# Fitting a minibinder to a Bacillus SHSP domain

The surface covered by this 90-residue minibinder combined greasy helices, rich in leucine and aromatic side chains, with strands and loops where hydrophobic patches lay among charged residues. It belonged to an SHSP domain-containing protein from Bacillus coahuilensis. Every structure and binding outcome here came from computation, not measurement.

Target sequence: MNVPEDQNHLGRWESVLKGLLLDPFTNYLDEQLFRIDLYDTTDKYIIEVLTENLDIDEIEITKEGKLLAIQLKILGEASVRLRKVPFPFDLKFHQVEAIKYRHWFEISINKEAIKSNVNQFNIRIQGE

Starting binder: RRRRRRKKDYNFIISEERIAEVLIFIIEEDPGPETIKLIIEFLKKYPSSFLFEMIIAYLESIKDDVKGEEKANIKKLIKAVKKLLEEEKQ

Predicted complex (target, then binder):
């Protein structure tokens, strides 16, 4: 994946931003990194990380303020793939759980805040 | 080829979260002055106090981890987005 650096950055960003204005649900990062599906339910936000076509070594989920950092370590790739999903609250006060399924990972973020911070700052799940 | 996302379960807030994610990615990849200008122009076209607050929170979280001209660019962006936020709250 050889992208010419410094020659097309501004054109690329301008194109990405124009696409985002037209359809914010069609996400550039789904195409460049990995696909997630986001759901807003009564008591939780749910993220499905689609892994069907990826050989996952490890997924690491980290709370970074209002950002949930989702890092995939993929077998055969030198670099990790990272997405940072923003939320309307500071994640340190909210329970985060992750469950591995056969073809996806499910991350749930509880909408109910607790008075003290949750003593969980990251979650690591091994692939197969 | 792109599978259409299911939109019946999504709230308006998810739209801003997706937008913020892309903007944060661009800032982390290329925090130069021309990129910052593009981001400010985008935010003027998509005014949302929620989006502005998320971007400000992110920028404040990283400003002390950057140096020199990059830090100056981040500070300029913070100031610009805070101005947009004040205008939106009116």
């Amino acid at each position: 994946m050889n992208v010419p650096e410094d020659q097309n950055h501004l054109g690329r960003w301008e194109s990405v931003l124009k696409g985002l204005l037209l359809d914010p649900f069609t996400n550039y990062l789904d195409e460049q990194l990995f696909r997630i599906d986001l759901y807003d339910t009564t008591d939780k936000y749910i993220i499905e990380v689609l892994t069907e076509n990826l050989d996952i070594d490890e997924i690491e989920i980290t709370k970074e303020g209002k950002l949930l950092a989702i890092q995939l370590k993929i077998l055969g790739e030198a670099s990790v793939r990272l997405r940072k999903v923003p939320f309307p609250f500071d994640l340190k006060f909210h329970q985060v759980e992750a469950i591995k399924y056969r073809h996806w990972f499910e991350i749930s973020i509880n909408k109910e805040a607790i008075k003290s911070n949750v003593n969980q700052f990251n979650i690591r799940i091994q692939g197969e | 080829r792109r599978r259409r996302r299911r939109k019946k379960d999504y709230n308006f807030i998810i739209s801003e979260e997706r937008i913020a994610e892309v903007l944060i990615f661009i800032i982390e990849e290329d925090p130069g002055p021309e990129t910052i200008k593009l981001i400010i122009e985008f935010l003027k076209k998509y005014p949302s106090s929620f989006l502005f607050e998320m971007i400000i929170a992110y920028l404040e979280s990283i400003k002390d981890d950057v140096k020199g001209e990059e830090k100056a660019n981040i500070k300029k962006l913070i100031k610009a987005v805070k101005k947009l936020l004040e205008e939106e709250k009116q």

The binder's first helix ran across this surface, flanked by its second and third helices and preceded by an arginine-rich tail. Each mutant was made from the incumbent, the best binder so far, and compared with it.

## The middle of the first helix

The first mutant combined R18->K, E21->D and T35->E, and predicted affinity was far lower. Binder R18 had formed a salt bridge with target D30, while binder E21 had paired with target R83 and rested against L29, K84 and P86. Binder T35 had only grazed the target. The shorter side chains at 18 and 21 may have fallen short of their partners, but there was no reliable pose to check.

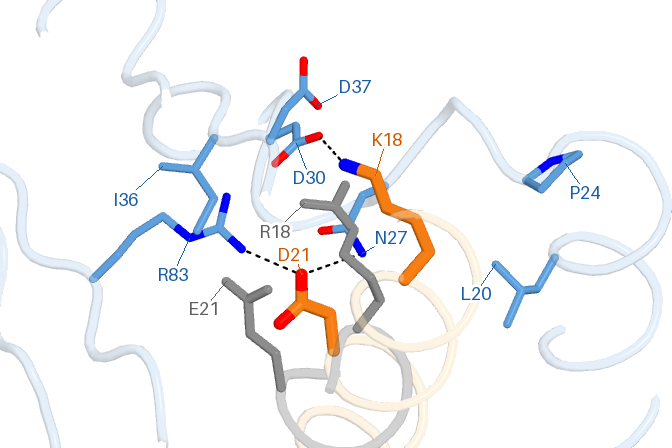
R18->K and E21->D near target D30 and R83, with old side chains in gray, new ones in orange and target residues in blue. Each close-up shows one of several predicted models, with close polar atoms joined by dashes; the text counts only contacts that most of the models share.

With R6->G and E21->R, the modelled interaction became much weaker. Binder R6 had held no steady contact, so suspicion fell on the charge reversal at 21, which would put an arginine beside target R83 and K84. Again, the binder could not be placed with confidence.

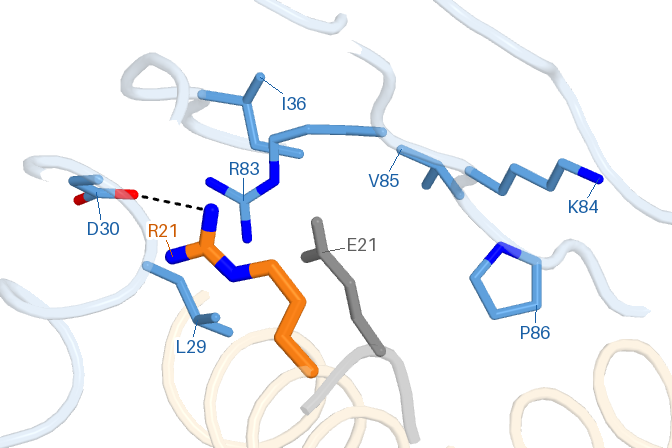
E21->R with target L29, R83, K84 and P86.

R5->N and I19->R gave higher predicted affinity, and this mutant became the incumbent. Binder R19 kept the isoleucine's contacts with target L20 and P24 and added a hydrogen bond to the backbone of target L21; arginine has both a greasy stem and a polar tip. Binder N5 removed a positive charge near target R35, and neighbouring tail arginines gained packing. Either mutation could have helped.

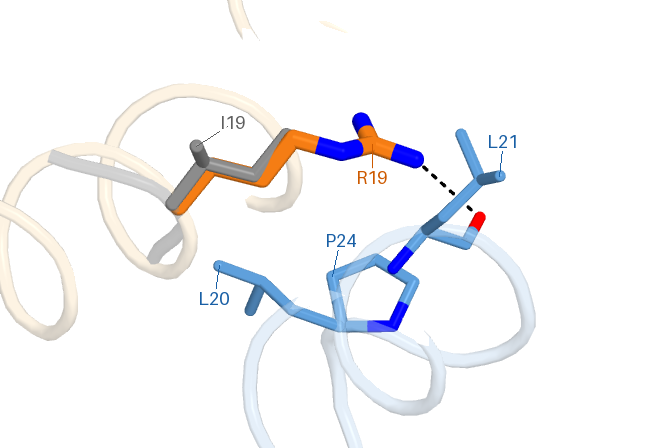
I19->R beside target L20, L21 and P24.

## The tail and the flanking helices

Next came D9->H, S49->E and K89->L, which strengthened the modelled interaction and were all carried forward. Where the aspartate had only brushed target Y39, histidine lay against both Y39 and T41. Binder R4 also gained a salt bridge with target E48. Positions 49 and 89 had no steady contact before or after, making H9 the likeliest contributor.

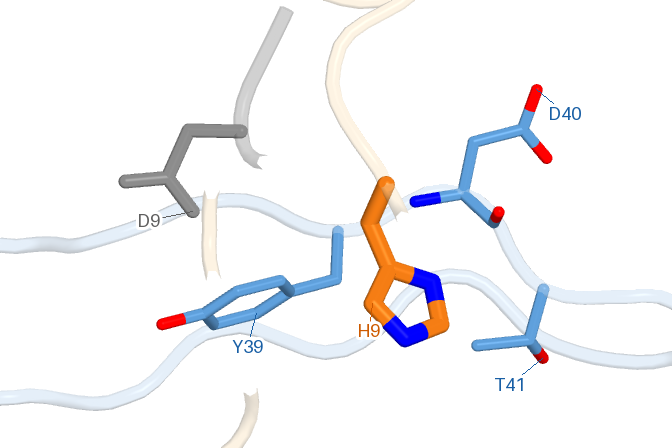
D9->H near target Y39, D40 and T41, with the old binder laid onto the new pose.

Predicted affinity was much lower after R6->K, F25->V and Y58->H. Binder R6 had by now settled against target F25, a contact lysine did not keep. The binder's own F25 had spanned target W13, Y28 and L29, whereas valine reached only L29, and binder H58 scarcely met target L67. The loss was plausibly shared among these sites.

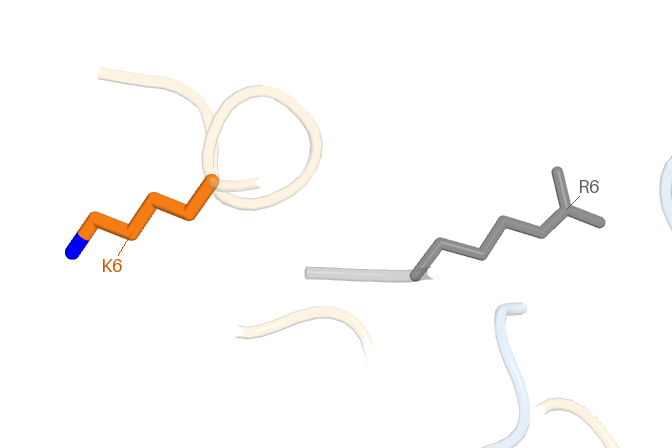
R6->K, with the old binder laid onto the new pose and no target residue close enough to draw.

Pairing R6->K with A57->I also left the modelled interaction far weaker. Isoleucine made fuller contact with target K66, but binder K6 had no steady partner and binder R3 lost its salt bridge to target D37. A loosened tail may have outweighed the added packing.

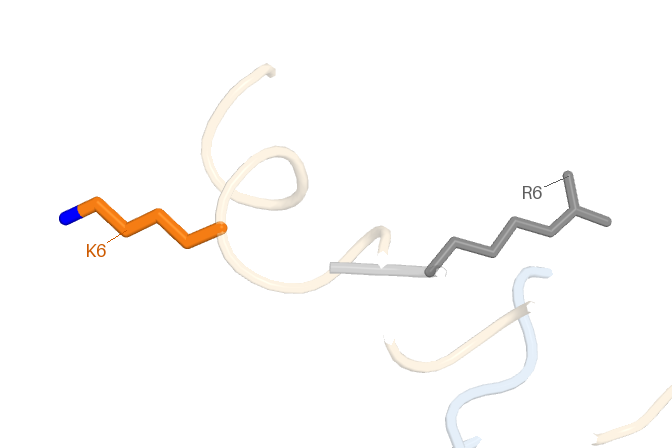
R6->K after overlaying the old binder on the new pose, with no target residue within drawing range.

A mutant carrying R6->K, R18->L and F42->M had far lower predicted affinity. Leucine at 18 still touched target F25 but gave up the salt bridge to target D30 and a hydrogen bond to the backbone of target I36. Methionine at 42 lost target L20, and the tail shed contacts too, so no single cause stood out.

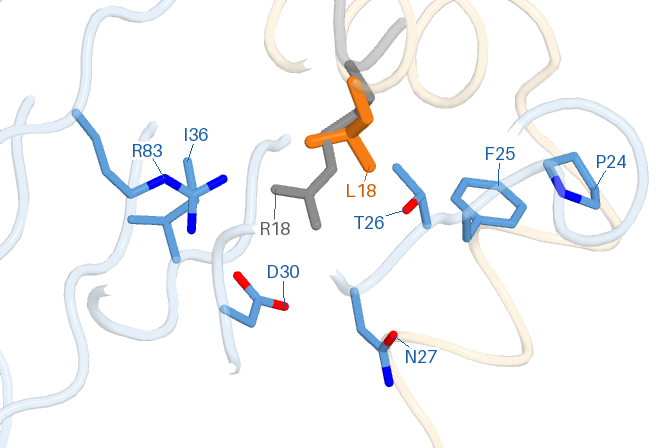
R18->L among target P24, F25, D30 and I36.

R3->F, S15->F and E21->W weakened the modelled interaction greatly, leaving no trustworthy pose. Binder R3 had formed salt bridges with target D37 and E48, binder E21 had paired with target R83, and the small binder S15 had sat against target P24. Aromatic rings cannot replace those charge pairs, and their bulk may have crowded the interface.

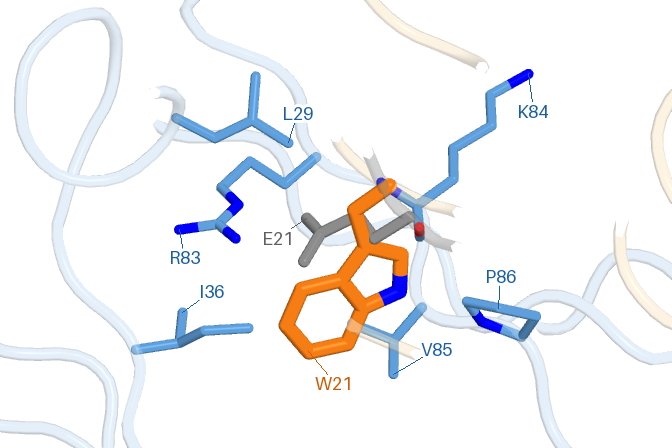
E21->W with target L29, R83, K84 and P86.

When only R6->K and F42->M were made, predicted affinity was again much lower. Methionine kept target L17 and L21 but missed L20, binder K6 merely skimmed target T41, and binder R3 parted from target D37 and L50. This pair could therefore produce a large drop without any change at position 18.

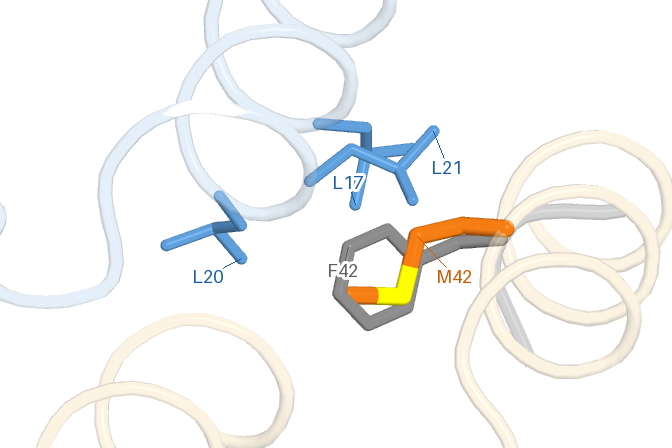
F42->M facing target L17, L20 and L21.

The combination of R3->Y, E28->M and F42->L made the modelled interaction much weaker. Tyrosine found target Y39, T41 and I46, but the arginine's salt bridges to target D37 and E48 were gone. So was the bridge from binder E28 to target K84, and leucine at 42 did not reach target L20. New packing apparently failed to repay these losses.

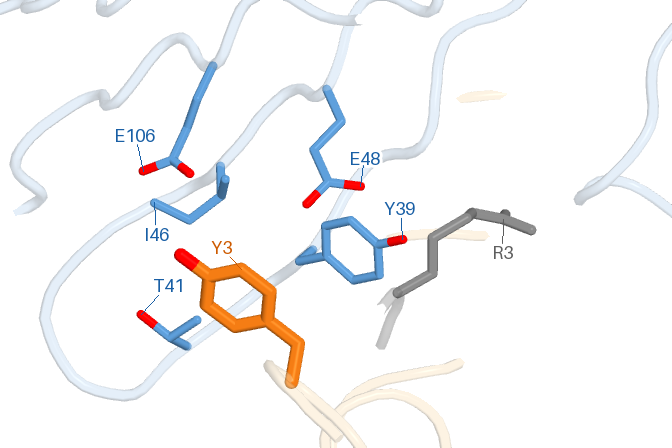
R3->Y near target Y39, T41, I46 and E48, with the old binder laid onto the new pose.

## Along the target's strands and loops

R4->K, I14->S and Y58->F lowered predicted affinity. Binder R4 had formed salt bridges with target E48 and E106, and binder I14 had nestled among target F25, L38, Y39, D40 and Y45. Neither replacement held a steady contact. Phenylalanine at 58 still lay against target L67, which suggested that the other two mutations mattered more.

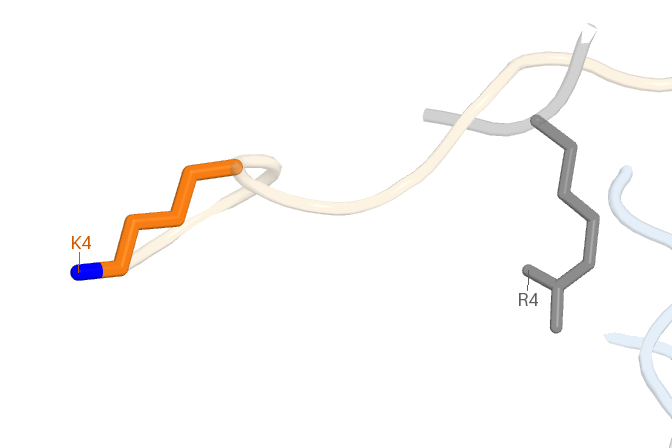
R4->K, with the old binder overlaid on the new pose and no target residue near enough to show.

With E17->M, R18->L and F42->M, the modelled interaction grew stronger, giving a new incumbent. Binder M17 kept target L38 and F87 and added Y45, a hydrophobic setting that probably suited methionine better than glutamate. Binder L18 retained target P24 and F25 and removed a positive charge near target R83, at the price of the arginine's polar bonds. This time binder M42 reached target L17, L20 and L21.

The same mutations at 18 and 42 had fared badly alongside R6->K. Keeping R6, gaining M17, or both could explain the difference.

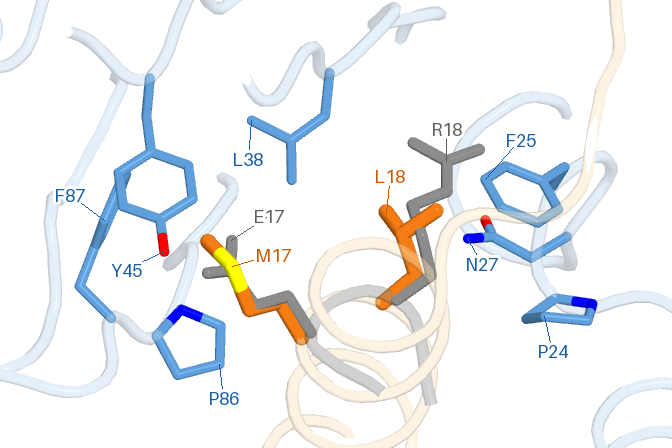
R18->L and E17->M with target P24, F25, L38, Y45 and F87.

Against this incumbent, R6->K with M54->F gave lower predicted affinity. Phenylalanine kept target P86 and F87 and added P88. However, binder R6 had acquired a salt bridge to target D37, which lysine did not reproduce, and binder R3 lost its own bridge there. Arginine's longer reach and broader charged tip may have suited this spot better.

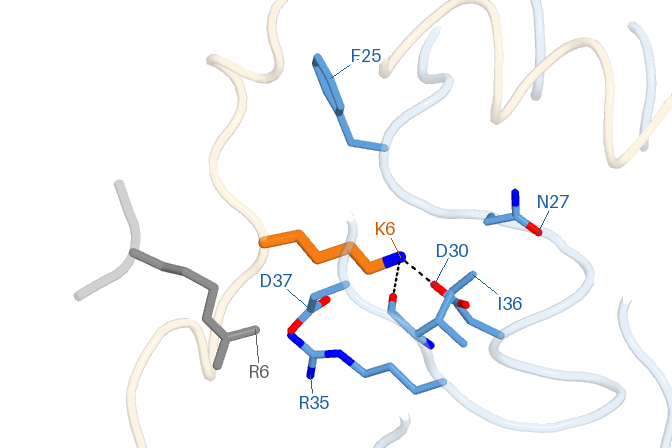
R6->K near target F25, R35 and D37.

Predicted affinity was essentially unchanged by R6->K, I14->V and V22->A, and the incumbent stayed. Lysine lost the bridge to target D37, valine at 14 held only target L38 and D40, and alanine at 22 kept target L20 but not L29. The contacts did not explain why this cost so little, but R6->K evidently did not always bring a drop.

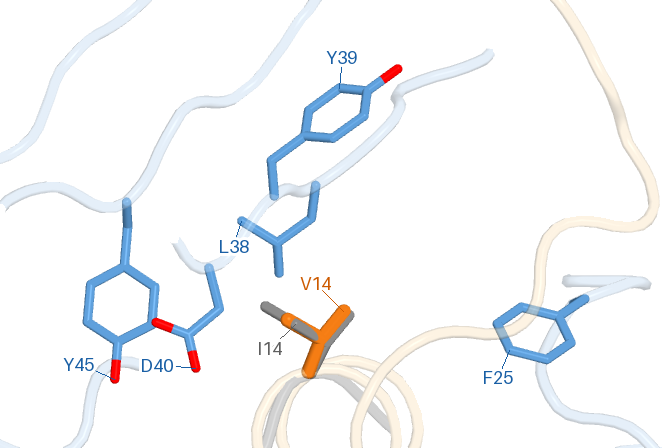
I14->V among target F25, L38, Y39, D40 and Y45.

M54->F and E86->K produced a weaker modelled interaction. Here the ring met target K66, L67 and P86 but left F87, and binder I24 lost its contact with target P86. Binder position 86 had no steady contact in either form, so a poorer fit of the rigid ring than of flexible methionine was the likelier cause.

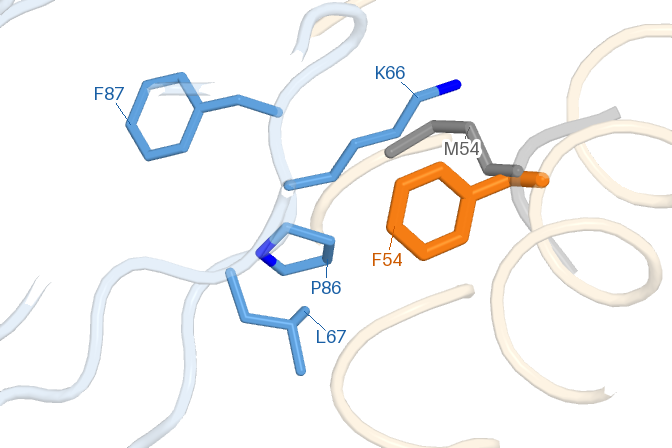
M54->F with target K66, L67, P86 and F87.

After I14->Y and I39->V, predicted affinity was far lower. Of the target cluster that had surrounded binder I14, tyrosine retained only L38. Valine at 39 gave up just a glancing contact with target L17, suggesting that the main problem was the tyrosine's shape.

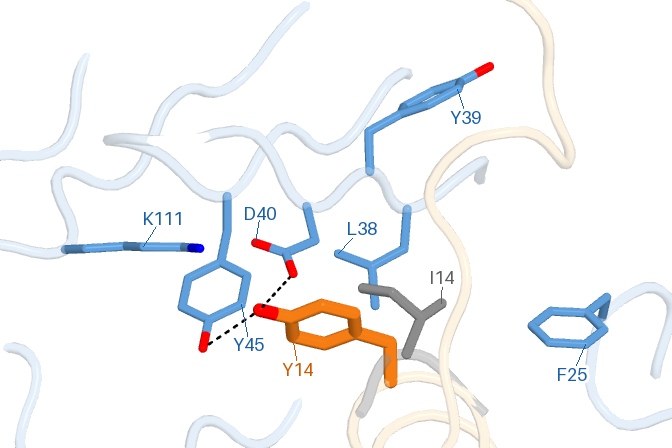
I14->Y near target F25, L38, D40 and Y45.

## The whole interface

The best design carried R5->N, D9->H, E17->M, R18->L, I19->R, F42->M, S49->E and K89->L. Its interface was modelled with confidence, and its predicted affinity was far higher than that of the starting binder.

Final binder: RRRRNRKKHYNFIISEMLRAEVLIFIIEEDPGPETIKLIIEMLKKYPSEFLFEMIIAYLESIKDDVKGEEKANIKKLIKAVKKLLEEELQ

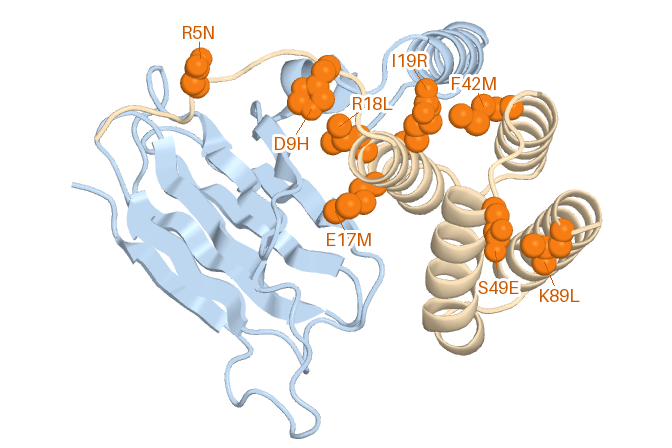
The final complex, with the target in pale blue, the binder in pale orange and side chains that differ from the start as orange spheres.

The predictions favored a first helix with hydrophobic side chains of moderate size: isoleucine at 14 and methionine at 17 against target L38 and Y45, and leucine at 18 against target P24 and F25. They also favored arginine at 19 for the target backbone, an aromatic ring at 25 over target Y28 and L29, and methionine at 54 beside target P86 and F87. At binder 42, either phenylalanine or methionine could span the target's leucines.

Around this packing, the models preferred matched charges: binder glutamates at 21 and 28 facing target R83 and K84, and tail arginines at 3, 4 and 6 facing target D37, E48 and E106. Because mutations always came in groups, these preferences remained inferences. The changes the predictions most discouraged were replacing binder E21, putting serine or tyrosine at 14 or phenylalanine at 54, and trading away those tail arginines, usually even for lysine.